Interviewer: The target is tRNA threonylcarbamoyladenosine biosynthesis protein TsaE from Ahniella: MSTALSEELADEAATLALAARLALALKPPLLIALEGNLGAGKTTLARGVIQTLAPGTRVKSPTYTLVESYPVPFGAIHHFDLYRLVDPDELEQIDLAGFADANAVLLIEWPDKGGERTAYPDLRVQLAYDGAGRTAQVHALSQSGQRVLDALSANGPVS

The starting minibinder is: MESPKERRIRRLMRRYLRKARNAKDPRKAALKYLRVYRWLYLRLGDDPDVREILDEFEREFLELAR

The predicted pose of the binder on its target:
Amino acid sequence: MSTALSEELADEAATLALAARLALALKPPLLIALEGNLGAGKTTLARGVIQTLAPGTRVKSPTYTLVESYPVPFGAIHHFDLYRLVDPDELEQIDLAGFADANAVLLIEWPDKGGERTAYPDLRVQLAYDGAGRTAQVHALSQSGQRVLDALSANGPVS
Amino acid sequence: MESPKERRIRRLMRRYLRKARNAKDPRKAALKYLRVYRWLYLRLGDDPDVREILDEFEREFLELAR
């Protein structure tokens, strides 16, 4: 049983396809860390997850608001972007106590900026540039994360 | 010996307990952080070592919430 999955993403459509597969594998509660350099596809992946579970939803970037929340069939997705987080008072605004819900999945871009509050993800998705495309590495970091990873792997790309 | 994950969970729970004790309304803060306890329990409580840590802090928060 693998604790990681690696996948080449040739273009944005491939990132969105991975997002759709991930969305269908989600079972709350989960904290999912989205890692990668600027432009690596973190926001595209998050949008794909949200739009798979809530088709037609306009997904707004949380870069300046820190968090945007979306009702989905299992409850809610809370999408965080911590890129601009520098002020200690802003750190209080991302206190997970306000979003800690049995029916919630937290998607967190730039998780290192959150310190201990974001240090225990169930799943870590690392997106990196790879030539003209990207790679995704998905790591399970808890039993809840492993169940998601197993479901994601079982529904892998059709070859 | 505690794993890195267990040490981080313990550190987070101590931080929340300290924040609750120092809050304007320690009872309200403790009740809020009990929600974080339950959220972590649902996600990570399959691990008995993590569960033991969470149960230790649950008692502290419940006492503060009285």
């Amino acid at each position: 049983m693998s604790t990681a999955l690696s996948e080449e993403l040739a273009d944005e459509a491939a990132t969105l396809a991975l997002a759709a597969r991930l969305a269908l594998a989600l079972k709350p509660p989960l904290l999912i860390a989205l890692e990668g350099n600027l432009g690596a596809g973190k926001t595209t992946l998050a949008r794909g997850v949200i739009q798979t579970l809530a088709p037609g939803t306009r997904v707004k970037s949380p870069t300046y608001t820190l968090v945007e929340s979306y009702p989905v069939p299992f409850g809610a997705i809370h999408h965080f972007d911590l890129y601009r987080l520098v002020d200690p008072d802003e750190l209080e605004q991302i206190d997970l106590a306000g979003f800690a819900d049995a029916n919630a999945v937290l998607l967190i871009e730039w998780p290192d900026k959150g310190g201990e509050r974001t240090a225990y993800p169930d799943l870590r998705v690392q997106l990196a540039y790879d030539g003209a495309g990207r790679t995704a590495q998905v790591h399970a970091l808890s039993q809840s994360g492993q169940r998601v990873l197993d479901a994601l792997s079982a529904n892998g790309p059709v070859s | 010996m505690e794993s890195p994950k267990e040490r981080r969970i313990r550190r987070l729970m101590r931080r929340y307990l300290r924040k609750a004790r120092n809050a304007k309304d320690p009872r309200k803060a403790a009740l809020k952080y009990l929600r974080v306890y339950r959220w972590l329990y649902l996600r990570l409580g399959d691990d008995p070592d993590v569960r033991e840590i969470l149960d230790e802090f649950e008692r502290e928060f419940l006492e503060l919430a009285r």

All structures and outcomes here are computed rather than measured.

Is Y16K+L44I in the binder harmful or helpful?

Designer: Very harmful, the prediction suggests. Binder Y16 hydrogen-bonds to target D95, while L44 only grazes the target. The variant has no reliable pose, so blaming the lost tyrosine is just an inference.

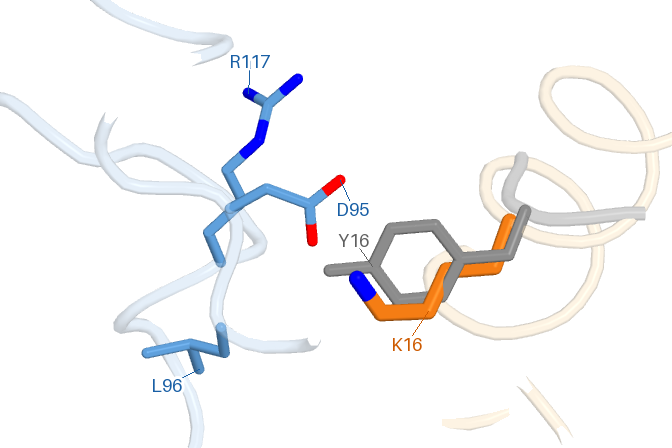
Y16K overlaid on the earlier pose, with the old side chain gray, the new one orange and target D95, L96 and R117 blue. These views use one predicted model apiece and draw its polar contacts as dashes; some don't hold up in repeat predictions, and the text doesn't count them.

Interviewer: Would R8H strengthen the binder's grip?

Designer: No, predicted binding stays roughly where it was. The arginine brushes target A119. Histidine rests against target Y120, but binder L12 loses its contact with that ring, perhaps an even trade. The starting design stays.

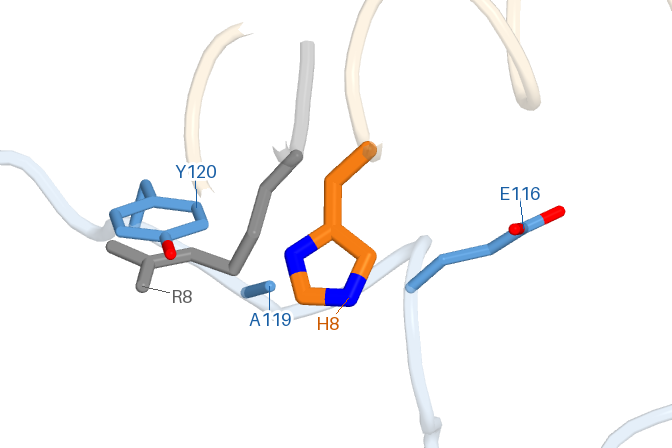
R8H beside target E116, A119 and Y120.

Interviewer: Is R8Y+W39Y+R43W going to bind worse?

Designer: Yes, far worse in the model, with no dependable placement. Binder W39 sits against a largely nonpolar target patch including L31, L96 and L106. Binder R43 forms a salt bridge with target D122 and hydrogen-bonds to the backbone of Y120. Tyrosine may fill the patch less well, and tryptophan cannot supply the charge.

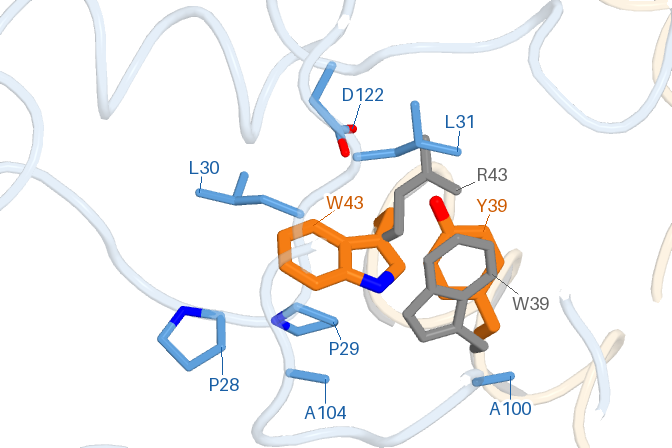
R43W+W39Y on the earlier pose, near target P29, L31 and D122.

Interviewer: Does K32R+R35K+D46E raise, lower or preserve binding?

Designer: It raises predicted binding, giving the best design so far. Binder position 32 trades contact with target A97 for a salt bridge to D95, while position 35, previously marginal, settles against A97. Binder E46 keeps the aspartate's contacts with target Q143 and R147. The new charge pair may help, but no substitution is isolated.

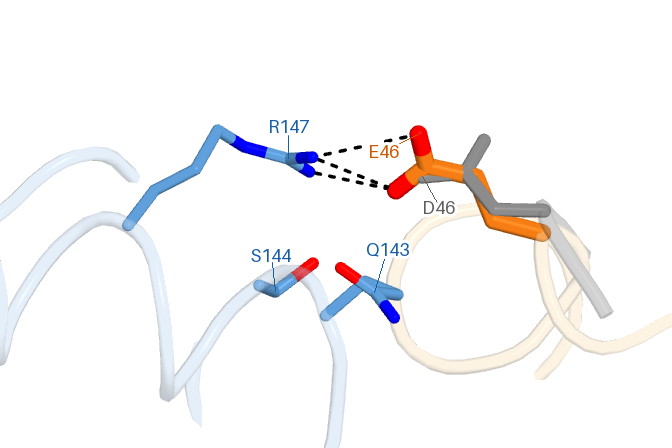
D46E beside target Q143, S144 and R147.

Interviewer: If that design acquires L12P+R43K, which way does binding move?

Designer: Sharply downward, by the prediction, leaving no credible pose. Binder L12 lies against target E116, and proline probably disrupts its helix. Lysine keeps R43's charge but lacks the branched tip that lets arginine bond to several partners.

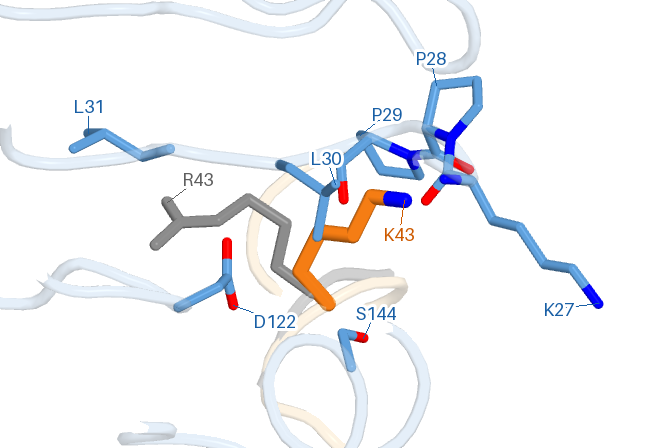
R43K on the earlier pose, near target P29, L30 and D122.

Interviewer: What consequence does R32H+W39M have?

Designer: Modelled binding becomes much weaker, and the pose is uncertain. Short, mostly neutral histidine probably loses the salt bridge to target D95, while methionine lacks tryptophan's broad face for covering target L31 and L106.

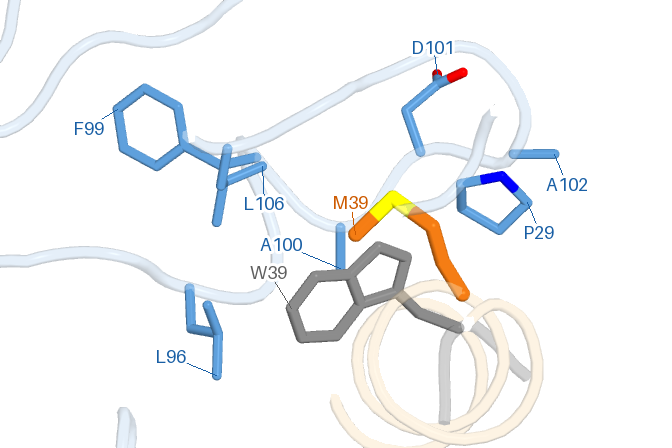
W39M on the earlier pose, near target P29, A100 and L106.

Interviewer: Is R43K+L44V harmful or helpful?

Designer: Very harmful, apparently, as no convincing complex is predicted. Binder L44 only skims the target, so I suspect the loss of R43's network around target D122. Valine also suits helices less well than leucine, however.

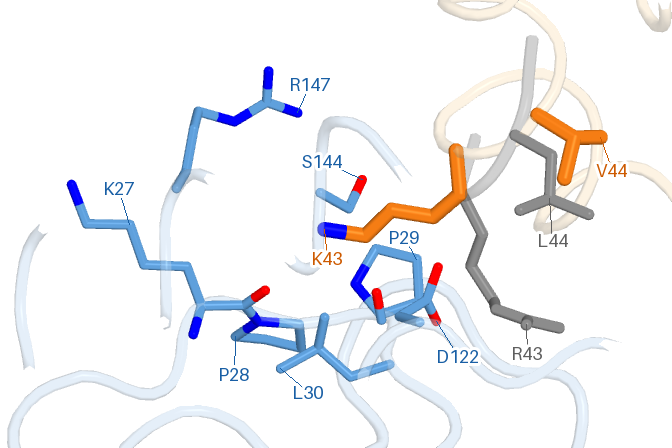
R43K+L44V on the earlier pose, near target L30, D122 and S144.

Interviewer: Would P4E+E52R+E56S strengthen the grip?

Designer: Yes, it strengthens computed binding, and all three carry forward. Binder position 4 is in the first helix and the others are in the third. None touches the target consistently before or after, so contacts don't explain the gain.

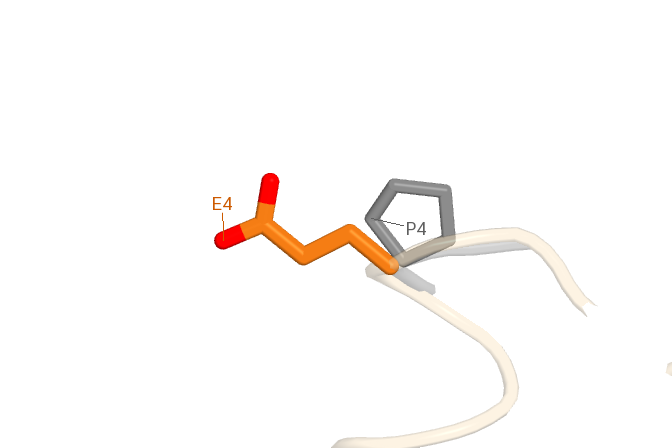
P4E, with no target residue close enough to draw.

Interviewer: Is R32A+K35Q+E46Q going to bind worse?

Designer: Yes, it is expected to bind far worse, without a trustworthy pose. Binder R32 and E46 pair with target D95 and R147, and binder K35 hydrogen-bonds to the backbone of target A97. Neutralizing all three rules out both salt bridges, a plausible cause.

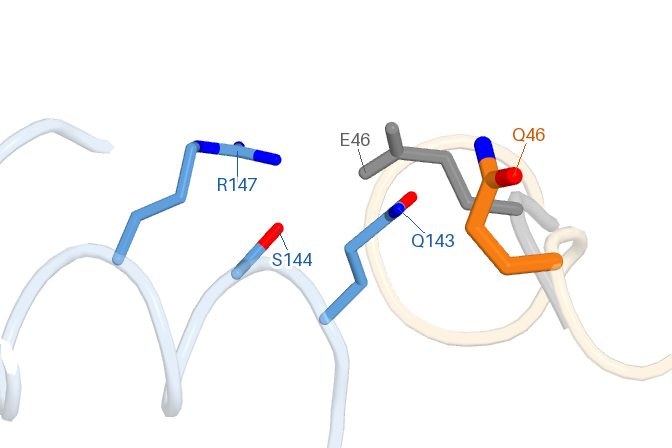
E46Q beside target Q143, S144 and R147.

Interviewer: Does R11K+R43L raise, lower or preserve binding?

Designer: It greatly lowers predicted binding, and the placement becomes unreliable. Lysine might maintain binder R11's salt bridge to target E116, but leucine cannot reproduce R43's polar side-chain bonds, making it the likelier culprit.

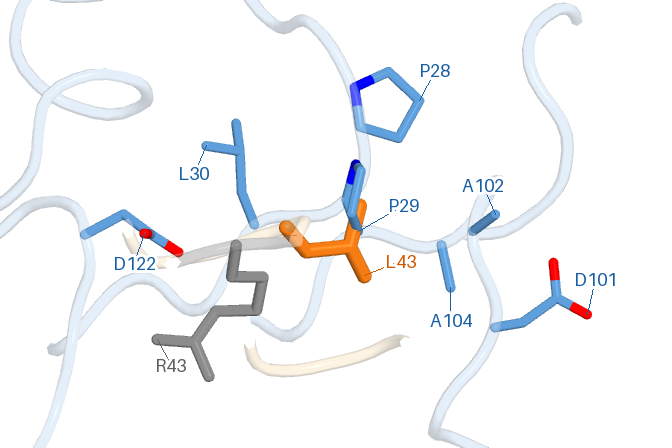
R43L on the earlier pose, near target P29, L30 and D122.

Interviewer: If the best design so far acquires L12I, where does binding go?

Designer: Upward, the model says, and the substitution is kept. This first-helix side chain shifts from target E116 to A119. Binder W39 also gains contact with A119, and binder R15 with target R117. Isoleucine branches nearer the backbone, which may seat the helix more snugly.

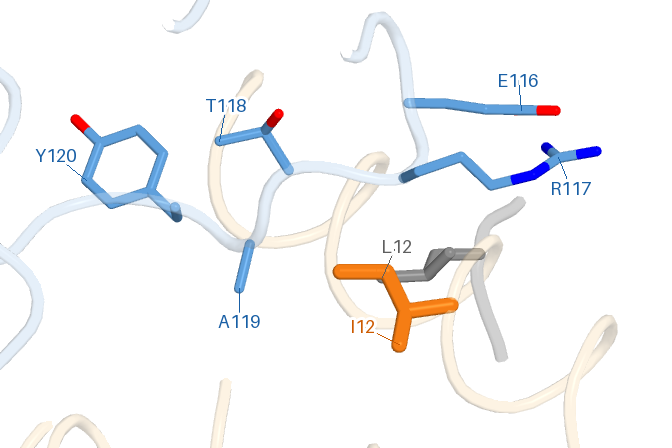
L12I beside target E116, R117 and A119.

Interviewer: What does E4L+R8N+R15E do to binding?

Designer: Predicted binding becomes weaker. Binder L4 just reaches target Y120, and N8 turns a glancing contact with it into a hydrogen bond. But binder position 15 loses its salt bridge to target E92. Placing glutamate near that acid may outweigh the gains.

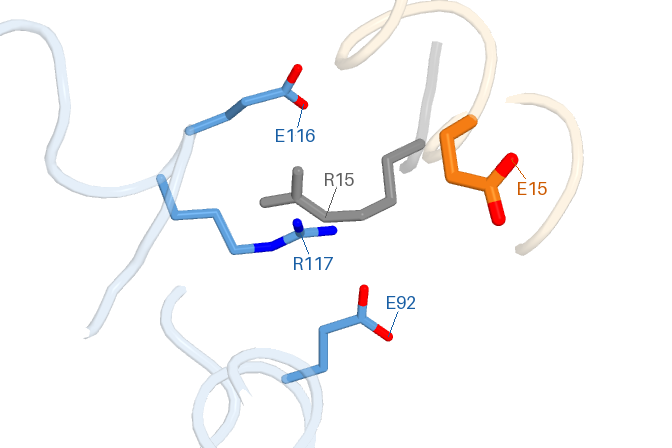
R15E with target E92, E116 and R117.

Interviewer: Is I9V+F57Y harmful or helpful?

Designer: Very helpful in the prediction, so both carry forward. Neither position holds a steady target contact before or after, suggesting an indirect effect on how the helices sit. Binder E4 now meets target Y120, while binder R7 and R8 engage target E116. Binder R11 and K19 lose salt bridges to target E116 and E92, respectively.

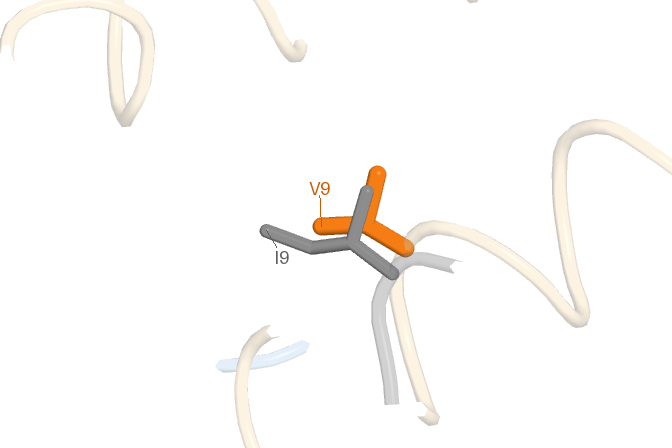
I9V, with no target residue near enough to show.

Interviewer: Would K5A+R43I+L44A strengthen the grip?

Designer: No, it greatly weakens the modelled grip, and no clear pose emerges. Binder K5 and L44 both lean on target Y120 at this step. Alanines probably give up that packing, while isoleucine cannot pair with target D122.

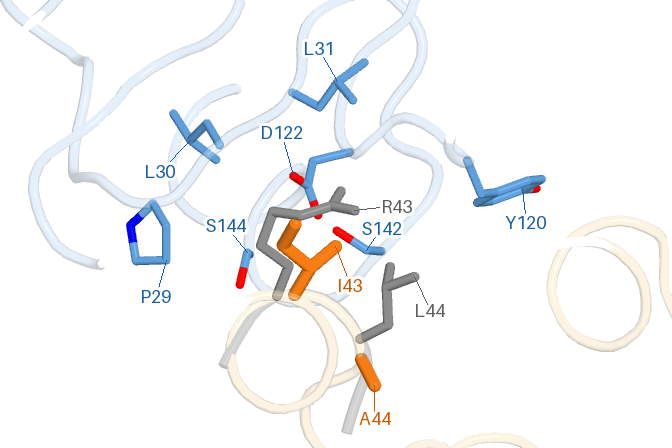
R43I+L44A on the earlier pose, near target Y120, D122 and S144.

Interviewer: Is K5E+I12L+R32K going to bind worse?

Designer: Yes, far worse, as computed. Binder E5 stays against target Y120 and adds a hydrogen bond to its backbone, and binder K32 still pairs with target D95. However, position 12 moves from target L96 and A119 to E116 and R117, and the contacts recently gained by binder E4, R7 and R8 disappear. The first helix may fit less well.

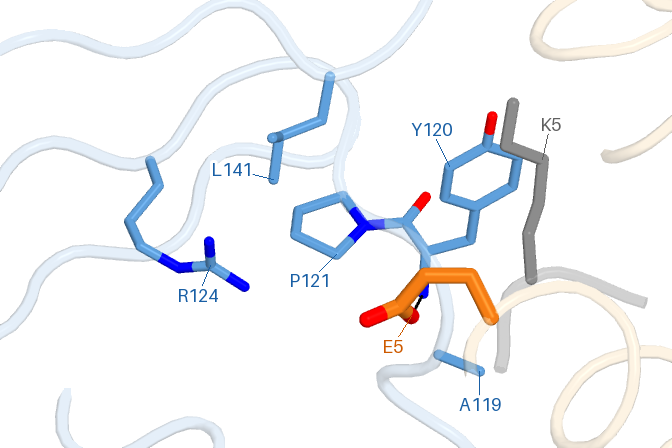
K5E beside target A119, Y120 and P121.

Interviewer: Does E4S+R8V+R15F raise, lower or preserve binding?

Designer: It lowers predicted binding. Serine retains little of the contact with target Y120. Valine touches target A119 and Y120 but lacks arginine's hydrogen bond to the T118 backbone, and phenylalanine forfeits the salt bridge to target E92. Those polar losses may explain the drop.

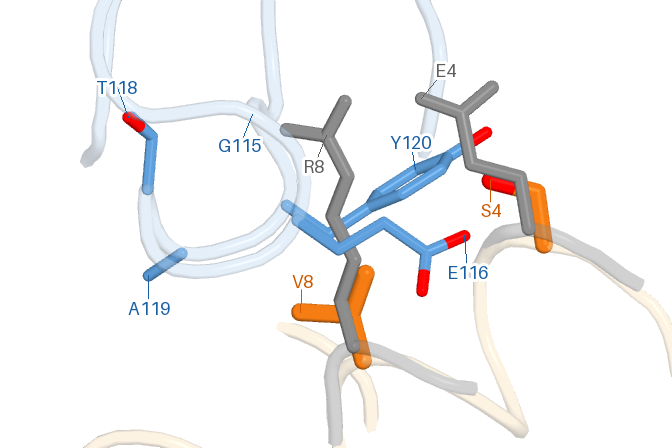
R8V+E4S beside target T118, A119 and Y120.

Interviewer: Which design is best overall?

Designer: The one from the I9V+F57Y step, which also carries K32R+R35K+D46E, P4E+E52R+E56S and L12I. It has a confidently modelled interface and is predicted to bind far better than the start: MESEKERRVRRIMRRYLRKARNAKDPRKAALRYLKVYRWLYLRLGEDPDVRRILDSYEREFLELAR

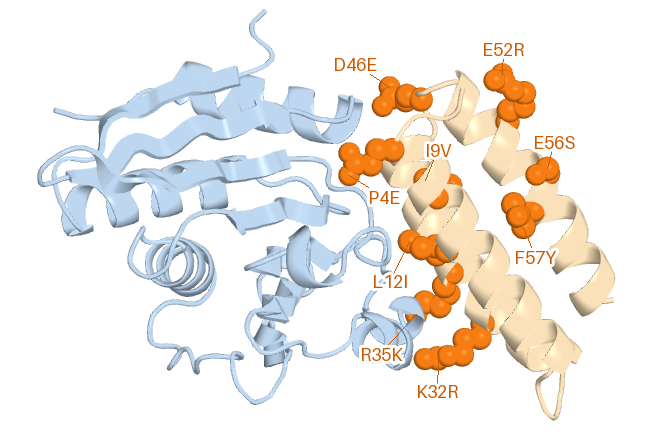
The final complex, with the target pale blue, the binder pale orange and side chains that differ from the start as orange spheres.

Interviewer: What does this target want from a binder?

Designer: On the binder's second helix, the predictions favor a broad aromatic, W39, over target L31, L96 and L106, and an arginine, R43, bonding to target D122 and Y120. Around these, they favor a positive residue at 32 for target D95, a hydrogen-bond donor at 35 for target A97, and an acid at loop position 46 for target R147.

On the first helix, they favor isoleucine at 12 against target L96 and A119, tyrosine at 16 bonding to the target backbone, and arginines at 7, 8 and 15 facing target E116 and E92. Positions outside the interface deserve attention too.

They argue against removing the charges at 15, 32 and 46, putting proline mid-helix, and above all replacing W39 or R43. Every variant lacking either of those two is predicted to bind far worse, although each also carries other substitutions.